Replacements in a minibinder against a DUF3842 family protein

The target, a DUF3842 family protein from Bacillota, has this sequence: MNIVVLDGMGGGIGSRIVGILKDEIPPYIEIYGLGTNALATAAMLKKGANKGATGENAIAVTVKKADFIIGSIAMTIPNSMMGEVTPKMVEAIGNSDGLKIYIPILPENHHIVSLEEKPLLLQIREAVSLIKKELNLGDV

The 63-residue minibinder starts as: SIVFTAPPGDEFIERVLEAAEQLAREAGDDPDVFFEAERDEDGNLKVRAWAFDPAEFYARYDR

Folding the sequences together gives this model.
Amino acid sequence: MNIVVLDGMGGGIGSRIVGILKDEIPPYIEIYGLGTNALATAAMLKKGANKGATGENAIAVTVKKADFIIGSIAMTIPNSMMGEVTPKMVEAIGNSDGLKIYIPILPENHHIVSLEEKPLLLQIREAVSLIKKELNLGDV
Amino acid sequence: SIVFTAPPGDEFIERVLEAAEQLAREAGDDPDVFFEAERDEDGNLKVRAWAFDPAEFYARYDR
């Protein structure tokens, strides 16, 4: 059972996700921290990701074995995060069979209808709650 | 591959970045890098880092 966390830039969102996963998900579940750059990956490893990768091809290979993929929805938009998110990364994420769970941090010129505004921390906890539900772990 | 142990904090971040930079210098390019991390008995993080060879990967999976 593999949870893949995706992030770029400074790894702020990804590291928060990893931290909450480490607090709430059983330790036998592997957490991968996949960064568009080494700083983002390092931030996720620091928070307790068991494995990590940096780079276009390493990410593309690794997302294939994900049961869950969690991160900013920007990771699905080509050339987002100041160009760090490549079209190949986007294609690999979309082609993965893992359940995609996105934090709705939208780039400019993007809108999602029916979206409730919530603080980032609550959005992350909601995303982790969905993973726990899919794993039949219940709220504790 | 590169193996190191560091306390969780700024030193750990610096060591990860140094490992990635060293692998890039050895490759002569900006390689894809994999990491494995585990926490030891003292609370430090032990990391193994290595470069991914995309040509080797594609040759294996294109056949």
């Amino acid at each position: 059972m593999n949870i893949v966390v995706l992030d770029g830039m400074g790894g702020g969102i990804g590291s928060r996700i990893v931290g909450i996963l480490k607090d709430e998900i059983p330790p036998y579940i592997e957490i991968y921290g996949l960064g568009t750059n080494a700083l983002a990956t390092a931030a996720m490893l620091k928070k307790g990701a068991n494995k990590g990768a940096t780079g276009e091809n390493a990410i593309a290979v690794t997302v294939k074995k994900a049961d869950f993929i969690i991160g900013s929805i920007a990771m699905t938009i080509p050339n987002s995060m100041m160009g760090e998110v490549t079209p190949k990364m986007v294609e690999a994420i979309g082609n993965s069979d893992g359940l995609k769970i996105y934090i709705p941090i939208l780039p400019e010129n993007h809108h999602i209808v029916s979206l409730e505004e919530k603080p980032l921390l609550l959005q992350i906890r909601e995303a982790v709650s969905l993973i726990k539900k899919e794993l039949n772990l219940g709220d504790v | 591959s590169i193996v190191f142990t560091a306390p969780p904090g700024d030193e750990f971040i610096e060591r990860v970045l140094e490992a990635a930079e060293q692998l890039a210098r050895e490759a002569g390019d900006d390689p894809d890098v994999f990491f494995e991390a585990e926490r030891d008995e003292d609370g430090n993080l032990k990391v193994r880092a290595w470069a991914f060879d995309p040509a080797e990967f594609y040759a294996r999976y294109d056949r």

The site centers on a target strand, K51 to T54, flanked by one helix bearing A38, L39, A42, L45 and K46 and another bearing N57, A58 and V61. The binder's second strand pairs with the target strand, while its two helices meet the target helices on either side. Every structure and every effect on binding here is computed by a predictive model, not measured. Each mutant is compared with the working design, the best one so far.

1. Binder V33, in the second strand, makes a backbone-to-backbone hydrogen bond with target T54. What does V33N do? The calculation strongly disfavors it, and the model finds no convincing way to seat the binder. Asparagine has the same backbone groups as valine but is polar and less suited to strands, so it may unsettle the strand that must pair with the target.

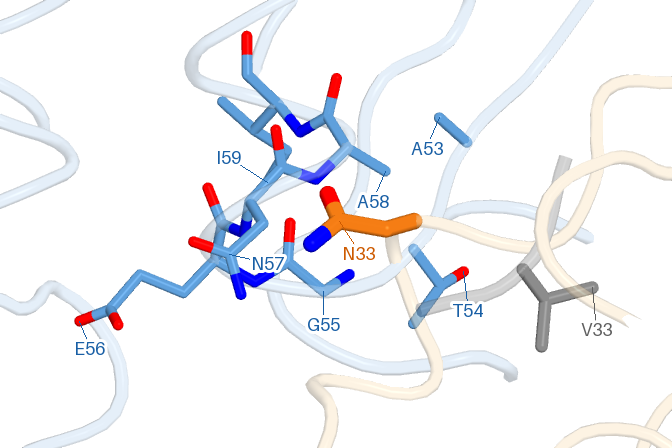
V33N is overlaid on the earlier pose near target A53 to I59, with the old side chain gray, the new one orange and target residues blue. Each close-up shows one of several predicted models, with close polar atoms joined by dashes; the text goes by what most predictions agree on, which may be fewer bonds.

2. Binder G9, in a loop, only grazes target K46. How does G9E fare? Predicted binding is essentially unchanged. A glutamate near a lysine could in principle form a salt bridge, but E9 stays as marginal to K46 as the glycine was.

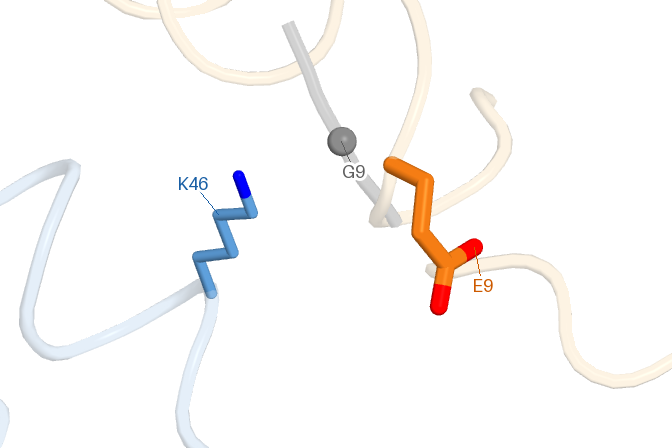
G9E is shown beside target K46.

3. Binder P54, in the second helix, has no lasting contact with the target. Does P54S matter? The mutant performs about equally in silico. Serine finds no stable partner either, and the proline ring's rigidity seems dispensable. The proline stays.

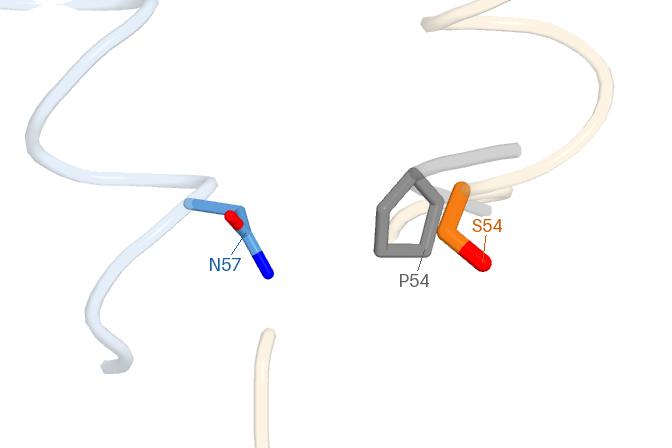
P54S is shown with target N57.

4. Binder Y58, in the same helix, also lacks a consistent target contact. What follows from Y58T? It is predicted to improve binding and is carried into the working design. T58 hydrogen-bonds to target N57 and rests against V61. Binder P54 gains a backbone hydrogen bond to N57, binder F57 reaches target A58, and binder F34 meets target K51. Meanwhile, binder D32 gives up its contact with target G55 and its bonds to the backbone of target E56 and N57. The smaller side chain probably lets the helix settle against the target, with a hydroxyl and a methyl to suit the neighboring polar and nonpolar residues.

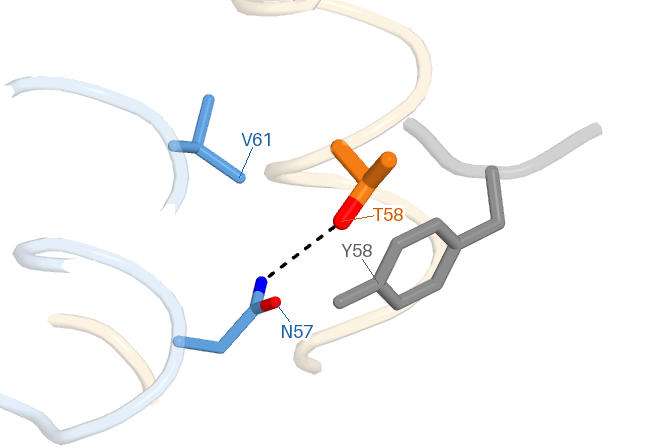
Y58T is shown with target N57 and V61, the old binder overlaid on the new pose.

5. Binder V33 still pairs with target T54 through its backbone. What is the effect of V33L? The modelled interaction holds about level, so valine stays. L33 keeps the backbone bond, although binder F34 loses a contact with target Y32. Leucine presumably preserves a nonpolar character that asparagine lacks.

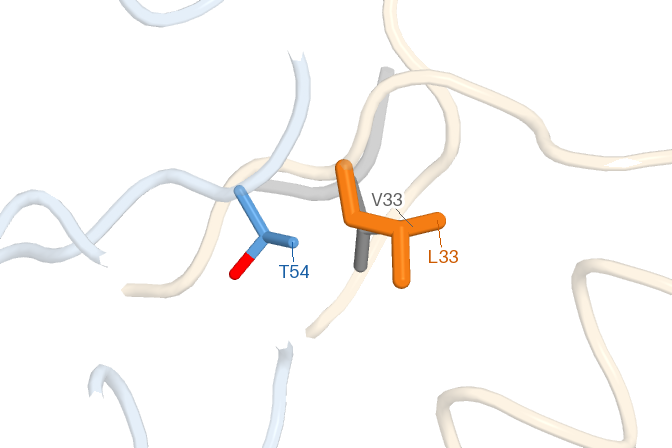
V33L is shown beside target T54.

6. Binder F12, in the first helix, lies against target L45 and K46. How does the model respond to F12G? The mutant is predicted to bind far more weakly. G12 holds no contact, and the binder's own L45 loses touch with target K46; a new bond from binder R39 to that lysine's backbone does not compensate. The ring likely matters because it covers a leucine and the hydrocarbon stem of a lysine. Glycine may also loosen the helix.

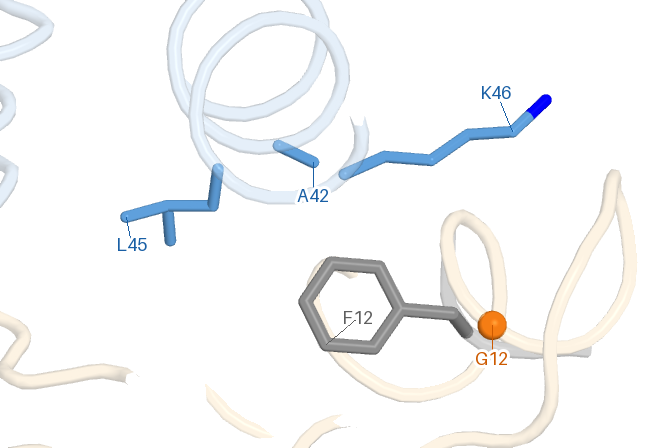
F12G is shown with target A42, L45 and K46.

7. Binder E36, in the second strand, leans on target K51. What happens with E36P? Predicted binding is severely impaired, and no reliable complex emerges. Proline lacks an amide hydrogen and restricts the backbone, so it probably distorts the strand between binder F35 and A37, both of which hydrogen-bond to the target.

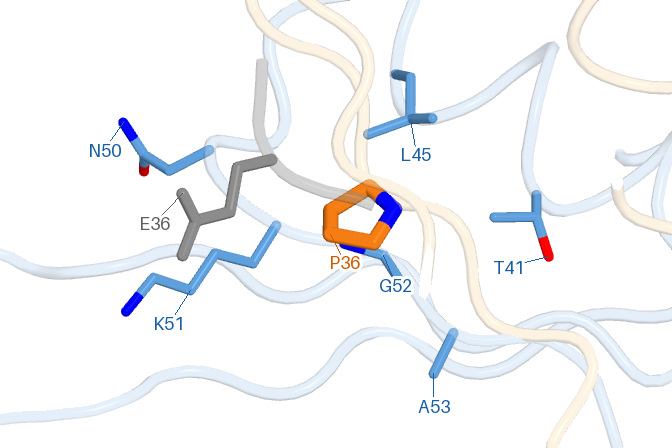
E36P is overlaid on the earlier pose near target T41, L45 and N50 to A53.

8. Binder A37 forms a backbone hydrogen bond with the backbone of target N50. Where does A37L lead? It underperforms by a wide margin in silico. L37 keeps the bond and adds contact with target L45, but binder L45 parts from target K46. The larger side chain may crowd this corner and displace existing packing. An added hydrophobic contact is not necessarily a gain.

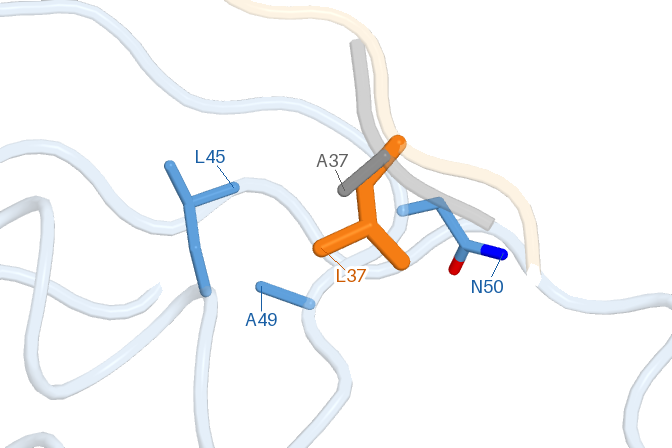
A37L is shown with target L45, A49 and N50.

9. Binder D62, in the tail, touches target V61 and forms a salt bridge with K64. What does D62S change? The calculation is close to indifferent, and the aspartate stays. S62 loses the bridge and only brushes V61, while binder Y61 gains a backbone hydrogen bond to target K65. An ion pair at the rim may be worth little because water competes for both charges.

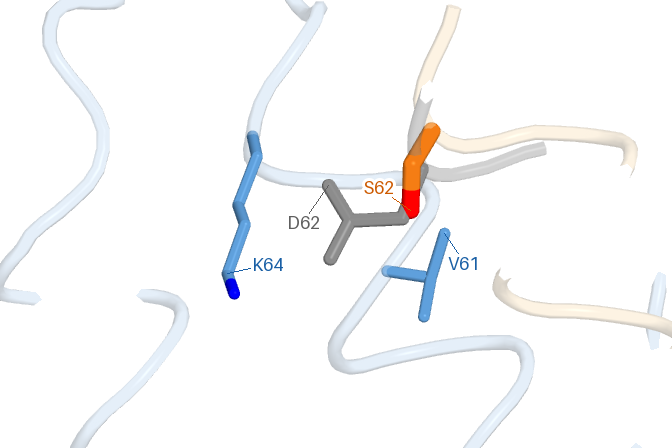
D62S is shown with target V61 and K64.

10. Binder D32, in the second strand, sits against target N57 and A58, hydrogen-bonding to N57 and to the backbone of A58. How does D32F compare? The modelled interaction gets much weaker. F32 touches N57, A58 and V61 but makes neither bond. Binder P54 and T58 also lose their bonds to N57, and binder F57 leaves A58. Aspartate is well suited to capping exposed amides at the start of a target helix, whereas a bulky ring cannot do so and probably pushes the binder's second helix aside.

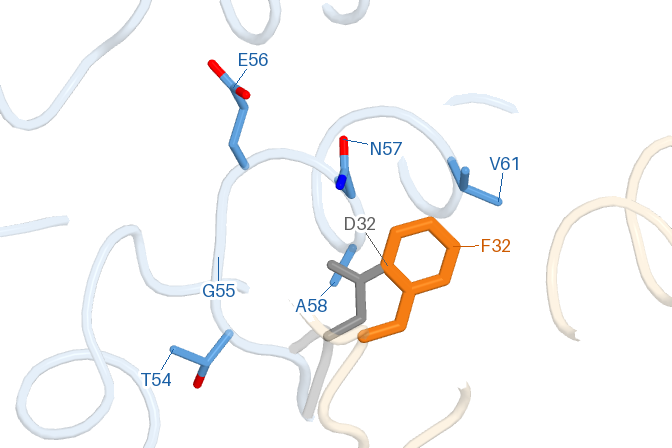
D32F is shown with target T54 to A58 and V61.

11. Binder L17, in the first helix, covers target A38 and L39. What comes of L17A? It is disfavored by the calculation. Alanine hardly reaches either residue, which likely leaves this nonpolar patch poorly covered. Binder I13 picks up target A43, but binder D30 comes close to the like-charged target E56, which may add to the cost.

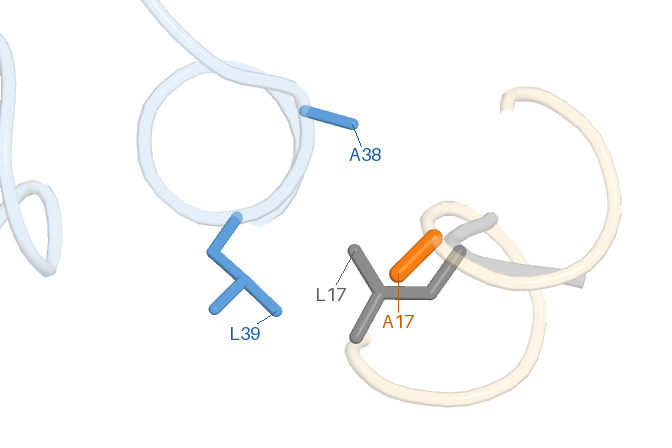
L17A is shown with target A38 and L39.

12. Binder G9 remains in only slight contact with target K46. What does G9T do? This mutant outperforms the working design in silico and takes its place. T9 itself still only skims K46, but neighboring binder D10 now forms a salt bridge with it. Threonine's branched side chain may shape the loop so that D10 faces the lysine. Since glutamate brings no gain, simply removing glycine does not seem to be enough.

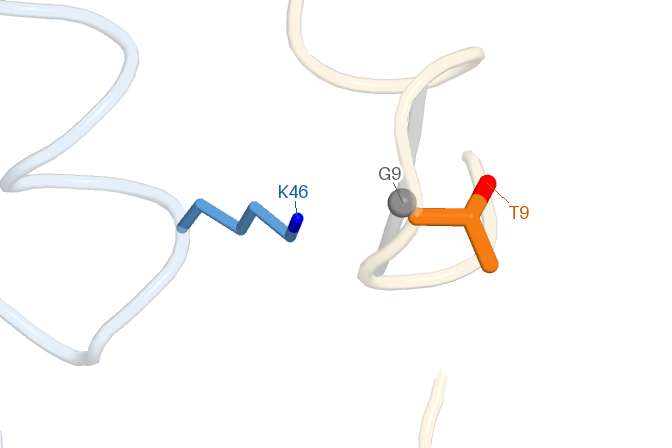
G9T is shown beside target K46.

13. Binder F34, in the second strand, nestles against target Y32 and K51. What is the result of F34H? The replacement is predicted to impair binding greatly. H34 contacts target A53 instead, and binder D32, P54 and T58 all lose their hydrogen bonds to target N57. A smaller, more polar ring probably fits poorly against tyrosine and the lysine stem, and the disturbance appears to spread across the interface.

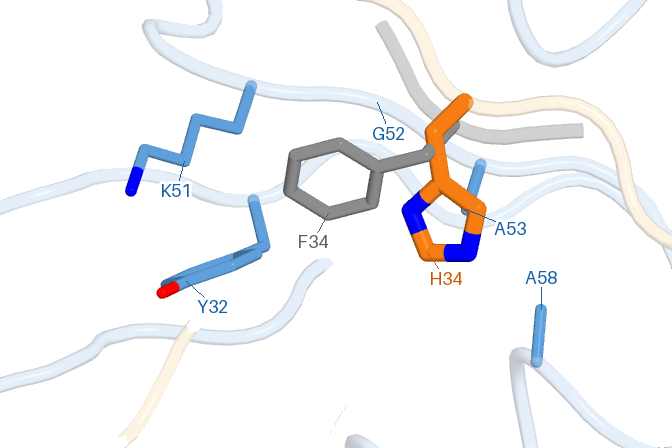
F34H is shown with target Y32, K51 to A53 and A58.

14. Binder V33 retains its backbone bond to target T54. How does V33L fare now that T9 is present? This time the mutant is predicted to bind more tightly, and it becomes the working design. L33 makes the same bond, with no contacts gained or lost elsewhere, so the contacts do not explain the gain. The difference from mutant 5 could reflect the new background or variation in the prediction.

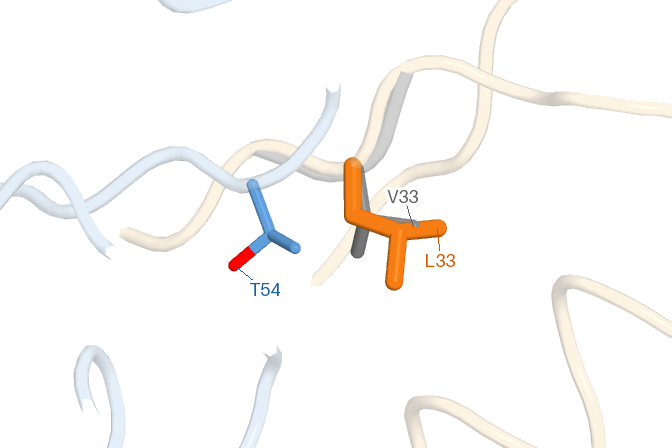
V33L is shown next to target T54.

15. Binder R63, the last residue, has no persistent target partner. Does R63Q make a difference? Predicted binding stays about where it was, and arginine is retained. Q63 does not engage the target either, so the charge here seems to matter little.

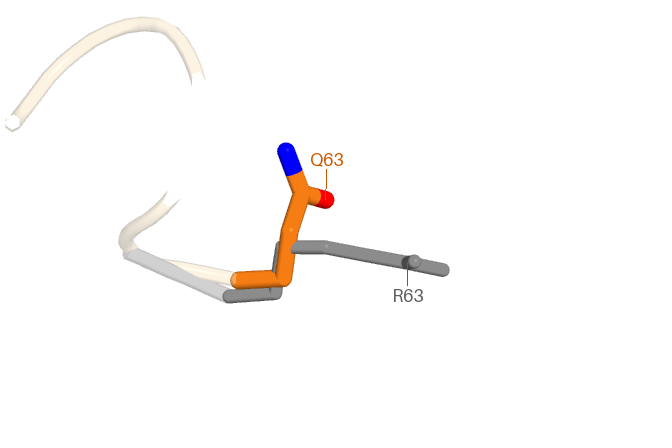
R63Q is shown with no target residue near enough to draw.

16. Binder D62 still touches target V61 and pairs with K64. What about D62G? The calculation shows no clear preference, so the working design stands. G62 drops the salt bridge and keeps only a glancing contact with V61. Together with the serine result, this suggests that the bridge contributes little.

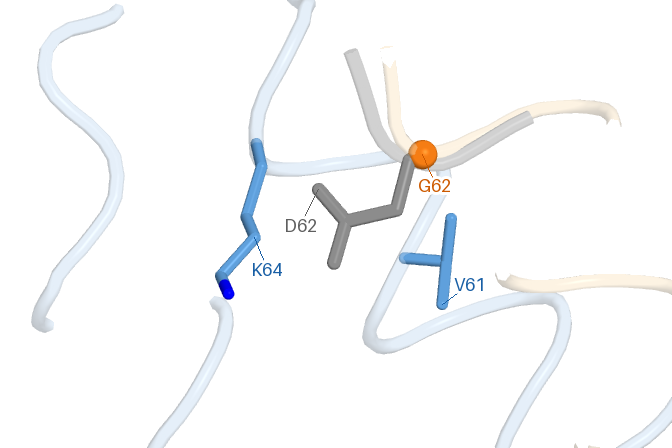
D62G is shown with target V61 and K64.

17. Binder F34 continues to lie against target Y32 and K51. How does F34N turn out? It is heavily disfavored by the calculation, which yields no trustworthy bound arrangement. Asparagine, like histidine, is smaller and more polar than phenylalanine, and both results point to a need for broad nonpolar surface here.

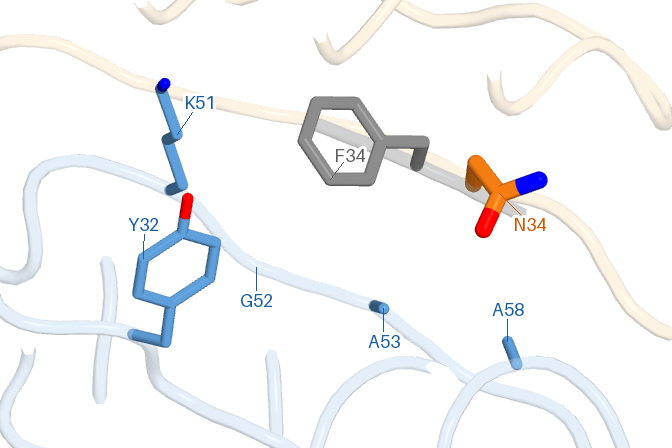
F34N is overlaid on the earlier pose near target Y32, K51 to A53 and A58.

The best design overall is mutant 14, which carries G9T+V33L+Y58T. It is predicted to bind far more tightly than the starting design, and the model is confident in its interface. Its sequence is: SIVFTAPPTDEFIERVLEAAEQLAREAGDDPDLFFEAERDEDGNLKVRAWAFDPAEFTARYDR

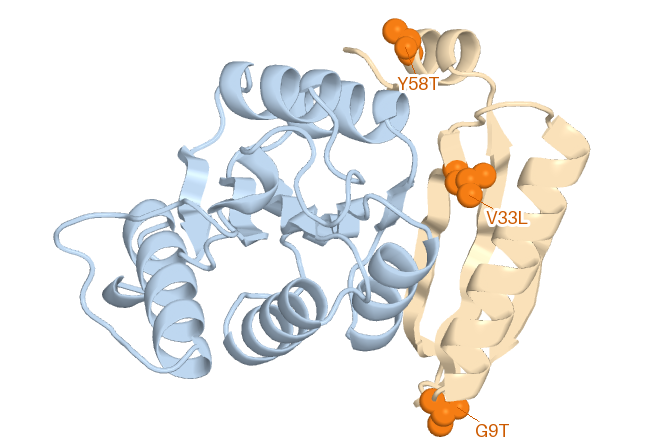
The final complex shows the target in pale blue, the binder in pale orange and the side chains that differ from the start as orange spheres.

For this target, the predictions favor an intact binder strand whose residues 33, 35 and 37 hydrogen-bond to the backbone of target T54, G52 and N50. Along it they prefer a nonpolar residue at 33, phenylalanine at 34 against target Y32 and K51, and small alanine at 37. In the binder's first helix they favor large hydrophobic side chains at 12 and 17, covering target L45 and K46 and target A38 and L39. Binder I13, V16, F35 and F57 also supply nonpolar contacts, though none is tested.

Around target N57, the predictions favor compact hydrogen-bonding side chains, binder D32 and T58. Near target K46 they favor binder T9, apparently through the salt bridge from D10. Binder positions 54, 62 and 63 tolerate the replacements tried. The changes to avoid, by these calculations, are proline within the pairing strand, polar residues at 33 or 34, added bulk at 32 or 37, and trimming the side chains at 12 or 17.